The target is the 5'-nucleotidase SurE from Pelobacter propionicus. Its site combines a strand, a helix and neighboring loops, and faces a 68-residue minibinder.

Target sequence: MHIMVTNDDGIQAPGIQALASALRVLGEVTVVAPDRERSAVGHALTLNSPLRVFELRDGFYAVDGTPTDCVNMGIHSLLPFRPDLIVSGINHGANLGDDVTYSGTVAAAIEATLMGIPAIAVSLATQERSGHFPEAAQIAVRVARQVLSNGLPEDTFLNVNVPDCPAEEIRPPLVTRQGKRSFVGNVIDKTDPRGRKYYWIGSGEADFNDYEGTDFHAINRKHVSITPLHLDLTNYASMKVITTWVF

Starting binder: MYEIEDIILDKQKNFTAFVRIVRYKDGSSYIAFWVRNKDGSMYVMPMGPDIEKTFRLFLEFVKELKEQ

The predicted pose of the binder on its target:
């Protein structure tokens, strides 16, 4: 079994170190990860130019690129083998609901899935500088073992969020759906020194809808949240509506 | 199980450009385009769906390295 590990916090981050160490019980582990933090880059892929790579130690490759670049390069160019599984994480901070669209951690799992390799994204739902990364890594091993044994449905990856608490306080995993943020975006108009208007867009404070069955609800109650996500964005229910339109 | 063969394309004082061929026991293989730098770092060309275009871009990169 060959497992490739990546992240968006960078190759030196404690989450990926804990993850890579823990996953060795399942097989050979190779880390291919950004040389520095790549937060908020989304699903960005470098094409048409070489990427700089440095092997920090055996099986640890630092890449001057995005998490998506690390996955793409690892599969097609850098590694002499095809991974059986790609695990992205462990991210410092949760990736819940619609936030997954901005996550380099999740983007790496999406890229692996596009290339037909089973993938897991793992995040630790922490707001603190330090966190329970060893505990989250053990959860990642349990999820990875199931994926390696059972496979995943076609075009599906797992988004895993782990509560940041001691192992004995982590409640059983729940299979969840994406929650929705209640999002307040503020547009603030201001006047420059010459009396001209300009606009400032603040991020606003977000609140999560805490409905049962969602990833937000599970994490708030110290459950591991396992959300199967698929790549097909088609809204099949809406096809019936649009089909009645005349173009 | 795999075997690796590196074919040198251009050897300079500060870097070596090569093609890496990886061969598997099932008879399949792939090619990767590399530069190994003197400091131990590497450049690896991301593989696109069009291998001819990928190779041309790699050769252009090597040419630019030689001109620096």
């Amino acid at each position: 079994m060959h497992i490739m590990v990546t992240n968006d916090d960078g190759i030196q981050a404690p989450g990926i170190q804990a993850l890579a160490s823990a996953l060795r019980v399942l097989g050979e582990v190779t880390v291919v990860a950004p040389d520095r933090e790549r937060s908020a880059v989304g699903h960005a892929l470098t094409l048409n130019s070489p990427l700089r790579v440095f092997e920090l130690r055996d099986g640890f490759y630092a890449v001057d690129g995005t998490p998506t670049d690390c996955v793409n390069m690892g599969i097609h160019s850098l590694l002499p083998f095809r991974p059986d599984l790609i695990v992205s994480g462990i991210n410092h901070g949760a990736n819940l609901g619609d936030d997954v669209t901005y996550s380099g951690t999740v983007a790496a799992a999406i890229e692996a899935t596009l290339m037909g390799i089973p993938a897991i994204a793992v995040s630790l739902a922490t707001q603190e500088r330090s966190g329970h990364f060893p505990e989250a890594a053990q959860i990642a091993v349990r999820v990875a073992r199931q994926v390696l044994s059972n496979g995943l449905p076609e075009d599906t990856f797992l988004n895993v969020n782990v509560p940041d608490c001691p192992a004995e306080e982590i409640r059983p995993p729940l299979v969840t759906r994406q929650g929705k943020r209640s999002f307040v975006g503020n547009v603030i108009d201001k006047t420059d020194p010459r009396g001209r208007k300009y606009y400032w867009i603040g991020s606003g404070e977000a609140d999560f809808n805490d409905y049962e069955g969602t990833d937000f609800h599970a994490i708030n109650r110290k459950h591991v949240s396992i959300t199967p996500l698929h790549l097909d964005l088609t809204n099949y229910a809406s096809m019936k509506v649009i089909t009645t339109w005349v173009f | 199980m795999y075997e690796i063969e590196d074919i040198i394309l251009d050897k300079q004082k500060n870097f070596t450009a090569f093609v890496r061929i990886v061969r598997y026991k099932d008879g399949s293989s792939y090619i990767a385009f590399w530069v190994r730098n003197k400091d131990g770092s590497m450049y690896v060309m991301p593989m696109g769906p069009d291998i001819e275009k990928t190779f041309r871009l790699f050769l252009e990169f090597v040419k630019e390295l030689k001109e620096q």

All structures and outcomes here come from computer prediction rather than experiment. Each design is compared with the baseline, the best binder so far.

V44I changes a valine in the binder's fourth strand that pairs with the backbone of target Leu51 and touches Val53, Met73 and Ser77. Should this swap go into affinity maturation?

Prediction: Yes; it seems to boost binding. Ile44 keeps the pairing and trades target Ser77 for Leu78, so its extra carbon probably fits this hydrophobic patch better. It joins the baseline.

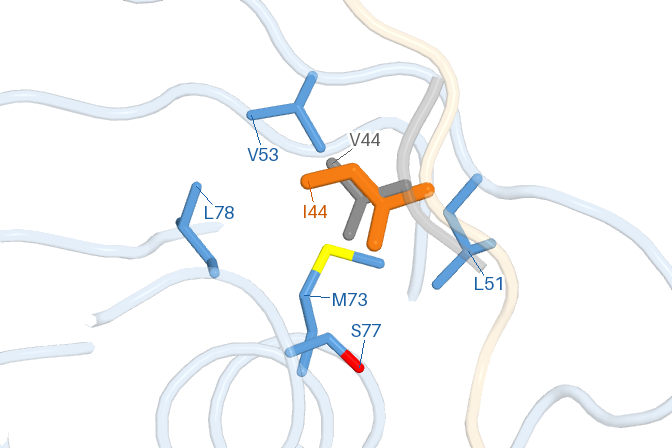
V44I (old side chain gray, new orange) with target Leu51, Val53, Met73, Ser77 and Leu78 (blue). These views use one predicted model apiece and draw its polar contacts as dashes; the discussion ignores those that don't recur across predictions.

G40Y replaces a fourth-strand glycine that grazes target Phe54. Which bin fits: stronger binder, weaker binder or no change?

Prediction: Weaker binder. Tyr40 finds no lasting partner, and binder Ser41 and Tyr43 lose hydrogen bonds to target Arg52. Glycine, which stays, may allow a backbone shape that positions them.

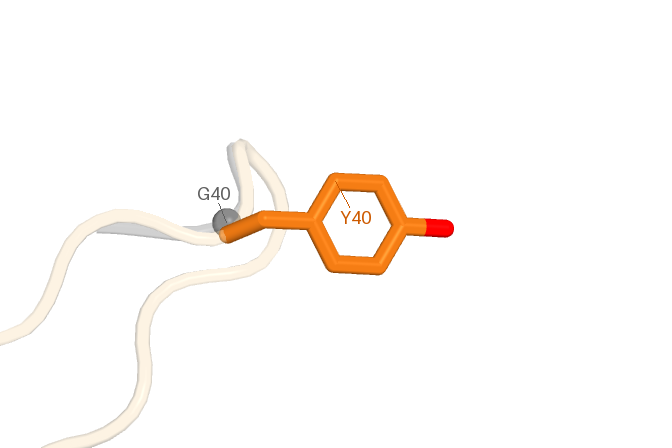
G40Y, with no target residue close enough to draw.

M42Y changes a fourth-strand methionine that meets target Val53 through both backbone pairing and packing. Is the effect on affinity positive, negative or null?

Prediction: Null. Tyr42 keeps only the backbone hydrogen bond, suggesting that the side chain matters little here. The baseline stands.

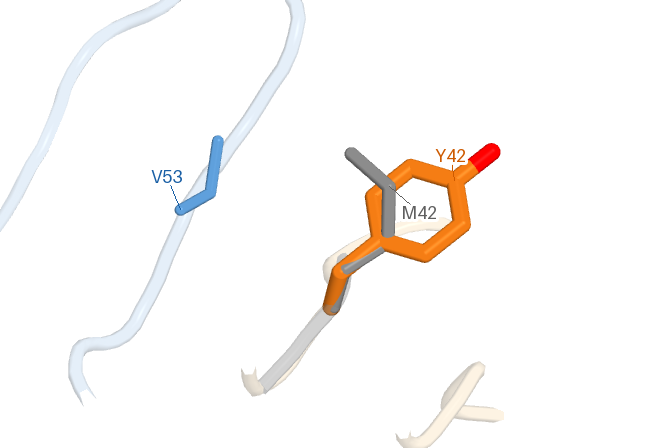
M42Y beside target Val53.

Y2Q/I4E/I44W alters binder Tyr2 and Ile4, first-strand residues resting on target Pro80 (Tyr2 also on Phe81), and Ile44, which touches target Val53, Met73 and Leu78. Is binding tightened or loosened?

Prediction: Greatly loosened, by the look of it. The binder shifts, with Trp44 now against target Leu51, Asn72, Met73 and Ser77. Gln2 bonds to the target Leu79 backbone, Glu4 makes scant contact, and binder Val22 leaves target Pro80. Bulk at 44 or charge near proline could be responsible, but neither is isolated. All three are dropped.

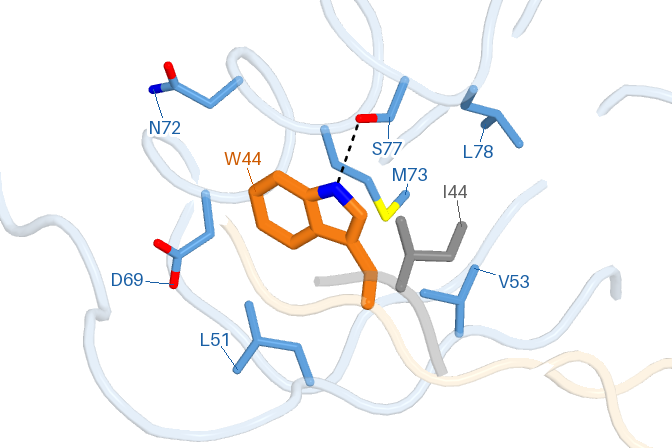
I44W among target Leu51, Val53, Asn72, Met73, Ser77 and Leu78.

In Y30K/M42Y/Y43F, the outgoing third-strand Tyr30 touches target His76 and Ser77 and bonds to the Ser77 and Leu79 backbones. Binder Met42 meets target Val53, while Tyr43 lies on target Pro50 and Arg52. Is this design affinity-enhancing, affinity-reducing or neutral?

Prediction: Slightly affinity-enhancing. Lys30 bonds to the backbones of target Ile75 and Leu79, Tyr42 keeps the strand pairing, and Phe43 retains its packing but loses a hydrogen bond to target Arg52. This comparison cannot apportion credit, and all three enter the baseline.

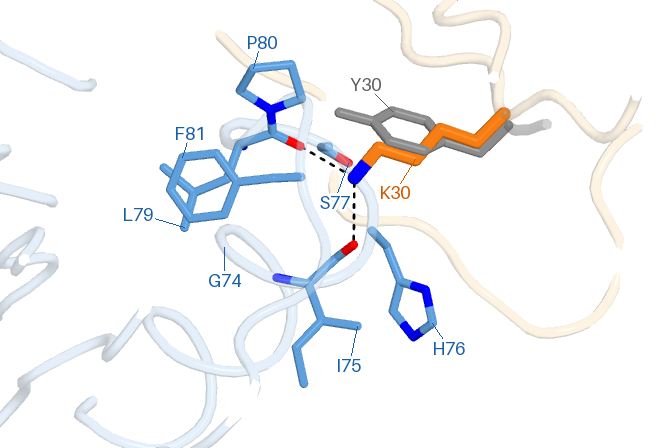
Y30K with target Ile75, His76, Ser77, Leu79 and Pro80.

A32I/P46W/F61I changes the binder's strand residue Ala32, on target Ser77; loop residue Pro46, on target Thr46, Leu47 and Ser49 through Leu51; and helix residue Phe61, on target Pro50. Would it bind better or worse than the baseline?

Prediction: Far worse. Both isoleucines keep the old partners, but Trp46 abandons the target loop for Asn72 and His76. Losing proline's compact fit is a plausible cause, though the other swaps may contribute. None is kept.

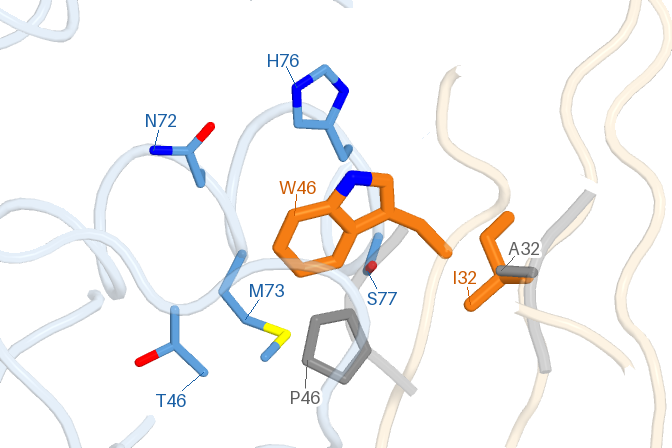
P46W and A32I, old binder overlaid on the new pose, with target Thr46, Asn72, His76 and Ser77.

A32S adds a hydroxyl to the binder alanine against target Ser77. Should it go into affinity maturation?

Prediction: Optional; binding seems unaffected. Ser32 makes the same contact, probably because it is similarly small. Alanine stays.

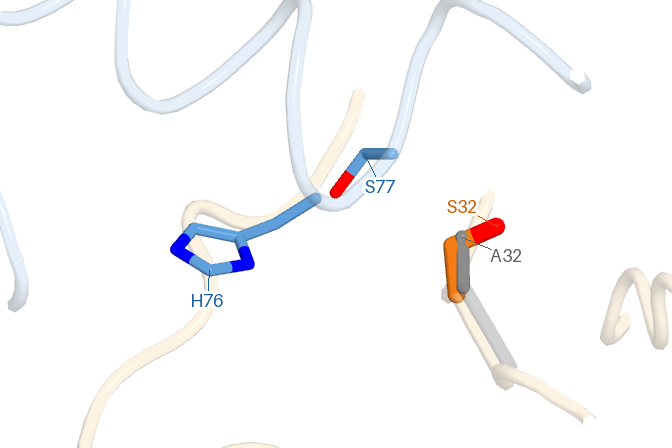
A32S beside target His76 and Ser77.

D39T replaces a binder loop aspartate that forms a salt bridge with target Arg52. Does it sort as stronger, weaker or unchanged?

Prediction: A slightly weaker binder. Neutral Thr39 has no stable target contact, so the charge pair likely contributes modestly. Aspartate stays.

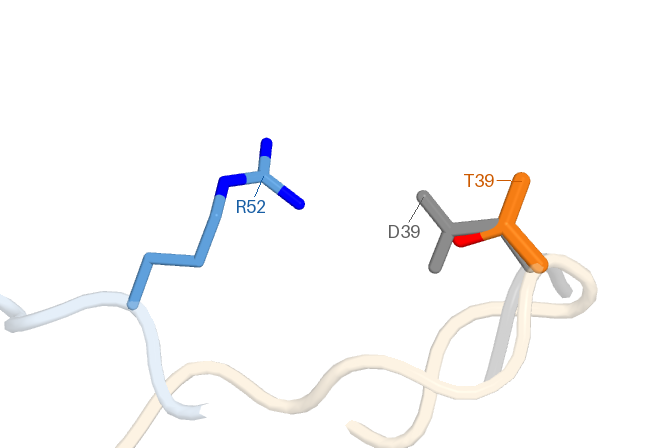
D39T near target Arg52.

F61M swaps the binder's helix phenylalanine lying on target Pro50. Is the effect on affinity positive, negative or null?

Prediction: Negative. Met61 still touches that proline, so the contacts alone do not explain the drop. A flat ring may suit proline better than a flexible chain does. Phenylalanine stays.

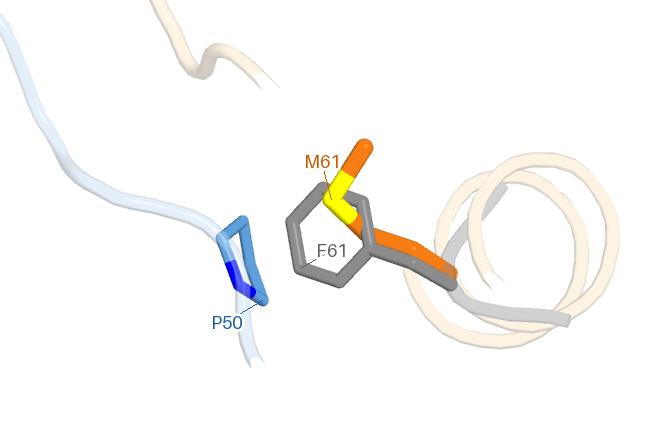
F61M against target Pro50.

Y2V changes the first-strand tyrosine resting on target Pro80. Is binding tightened or loosened?

Prediction: Loosened, apparently. Val2 hardly reaches the proline, and binder Ile4 loses its contact there too. Valine is probably too short, and tyrosine stays.

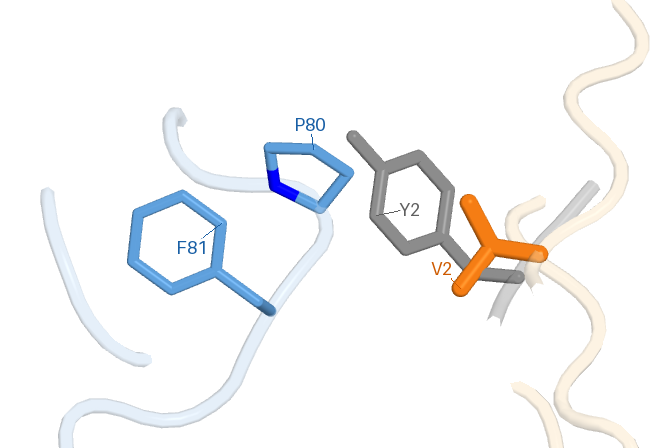
Y2V with target Pro80 and Phe81.

M47T replaces a binder loop methionine touching target His76. Is it affinity-enhancing, affinity-reducing or neutral?

Prediction: Neutral. Thr47 keeps that contact and hydrogen-bonds to target Ser77, while binder Ile4 and Pro46 each lose some packing. The changes may cancel, and the baseline stands.

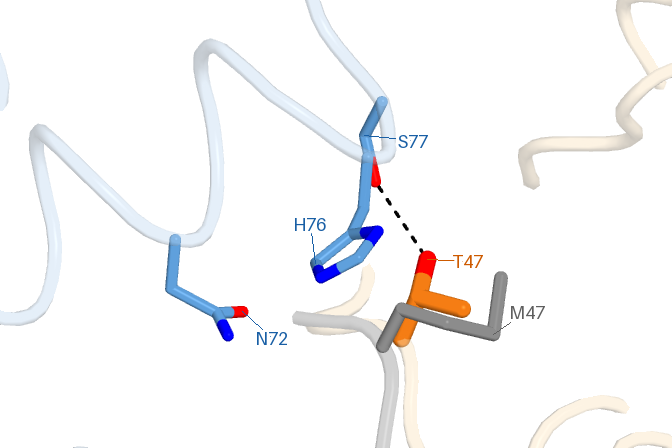
M47T with target Asn72, His76 and Ser77.

Y42L/F43N/T54Q changes binder Tyr42, paired with target Val53; Phe43, on target Pro50 and Arg52; and helix residue Thr54, which has no regular partner. Would it bind better or worse than the baseline?

Prediction: Neither; about the same. Leu42 keeps the pairing, Asn43 only brushes the target, and Gln54 bonds to the backbone of target Leu47. Gains may offset lost packing. The design is set aside.

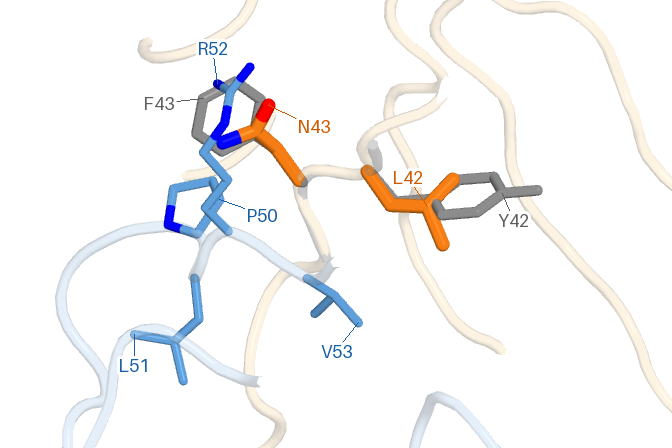
Y42L and F43N along target Pro50, Leu51, Arg52 and Val53.

T54Q alone lengthens that unengaged helix residue. Should it go into affinity maturation?

Prediction: Yes; it seems to boost binding slightly. Here Gln54 only grazes target Leu47, without the hydrogen bond. Longer reach may help, though the contacts explain little. It joins the baseline.

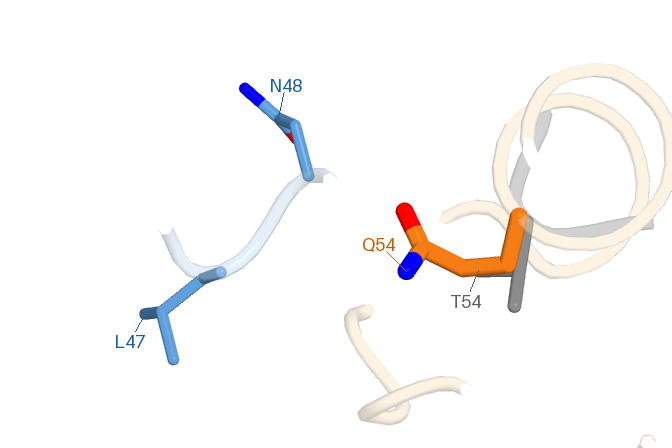
T54Q near target Leu47 and Asn48.

G40L/Y42F/I44L alters binder Gly40, near target Phe54; Tyr42, paired with target Val53; and Ile44, on target Val53, Met73 and Leu78. Which bin fits: stronger, weaker or no change?

Prediction: Weaker binder. Phe42 gains packing on target Val53, Tyr61 and Leu78, and Leu44 adds target Ser77, while Leu40 finds no steady partner. Given G40Y, losing glycine is the likeliest cause, though it is not isolated here. None is kept.

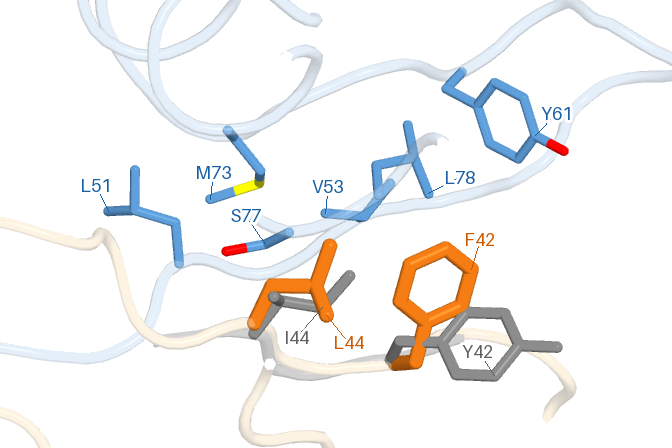
I44L and Y42F with target Leu51, Val53, Tyr61, Met73, Ser77 and Leu78.

K30Y restores tyrosine where the binder's lysine touches target His76 and bonds to the Ile75 and Leu79 backbones. Is the effect on affinity positive, negative or null?

Prediction: Negative. Tyr30 packs more widely but bonds to target Ser77 instead of Ile75, and binder Ile44 loses target Leu78. Lysine stays; its positive charge probably suits the exposed carbonyls where the target helix ends.

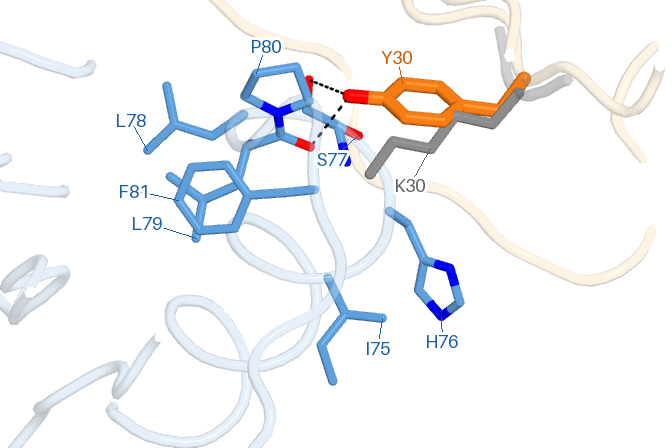
K30Y with target Ile75, His76, Ser77, Leu79 and Pro80.

M47G removes a binder loop side chain touching target His76, at a residue whose backbone now bonds to target Asn72. Is binding tightened or loosened?

Prediction: Seemingly neither. Gly47 loses both contacts, and binder Ile44 and Pro46 shed some packing. The contacts do not explain this tolerance. Methionine stays.

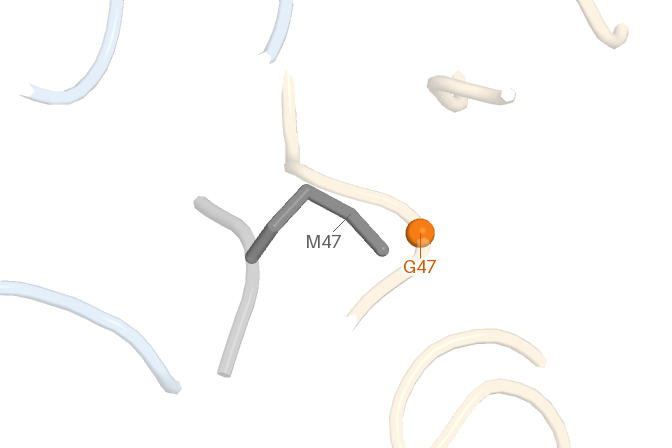
M47G, old binder overlaid on the new pose, with no target residue close enough to draw.

The best design carries Y30K/M42Y/Y43F/V44I/T54Q. It is predicted to bind far better than the start, with a confidently modelled interface.

Final binder: MYEIEDIILDKQKNFTAFVRIVRYKDGSSKIAFWVRNKDGSYFIMPMGPDIEKQFRLFLEFVKELKEQ

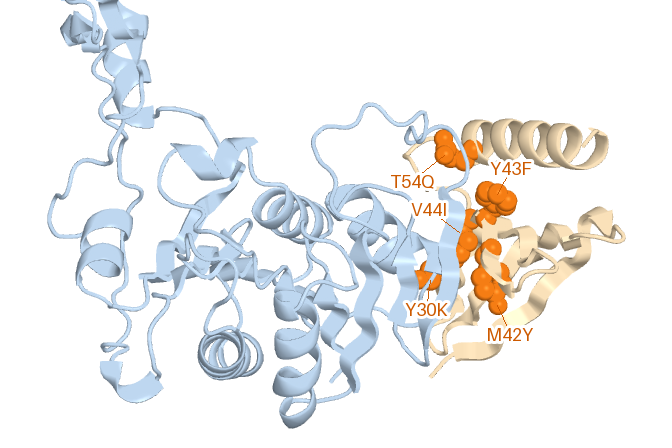
The final complex, target pale blue and binder pale orange, with side chains that differ from the start as orange spheres.

The predictions favor a binder strand whose positions 42 and 44 pair with the backbones of target Val53 and Leu51, with isoleucine at 44 against target Val53, Met73 and Leu78. They also favor lysine at 30 for the end of the target helix, and aromatic rings at 2 and 61 for target Pro80 and Pro50. Aspartate at 39, opposite target Arg52, and glutamine at 54 offer smaller predicted benefits.

Binder positions 42 and 47 appear tolerant, and 32 accepts alanine or serine. The predictions argue against replacing binder Gly40 with a bulky residue and, less certainly because those swaps come in combinations, against tryptophan at 44 or 46.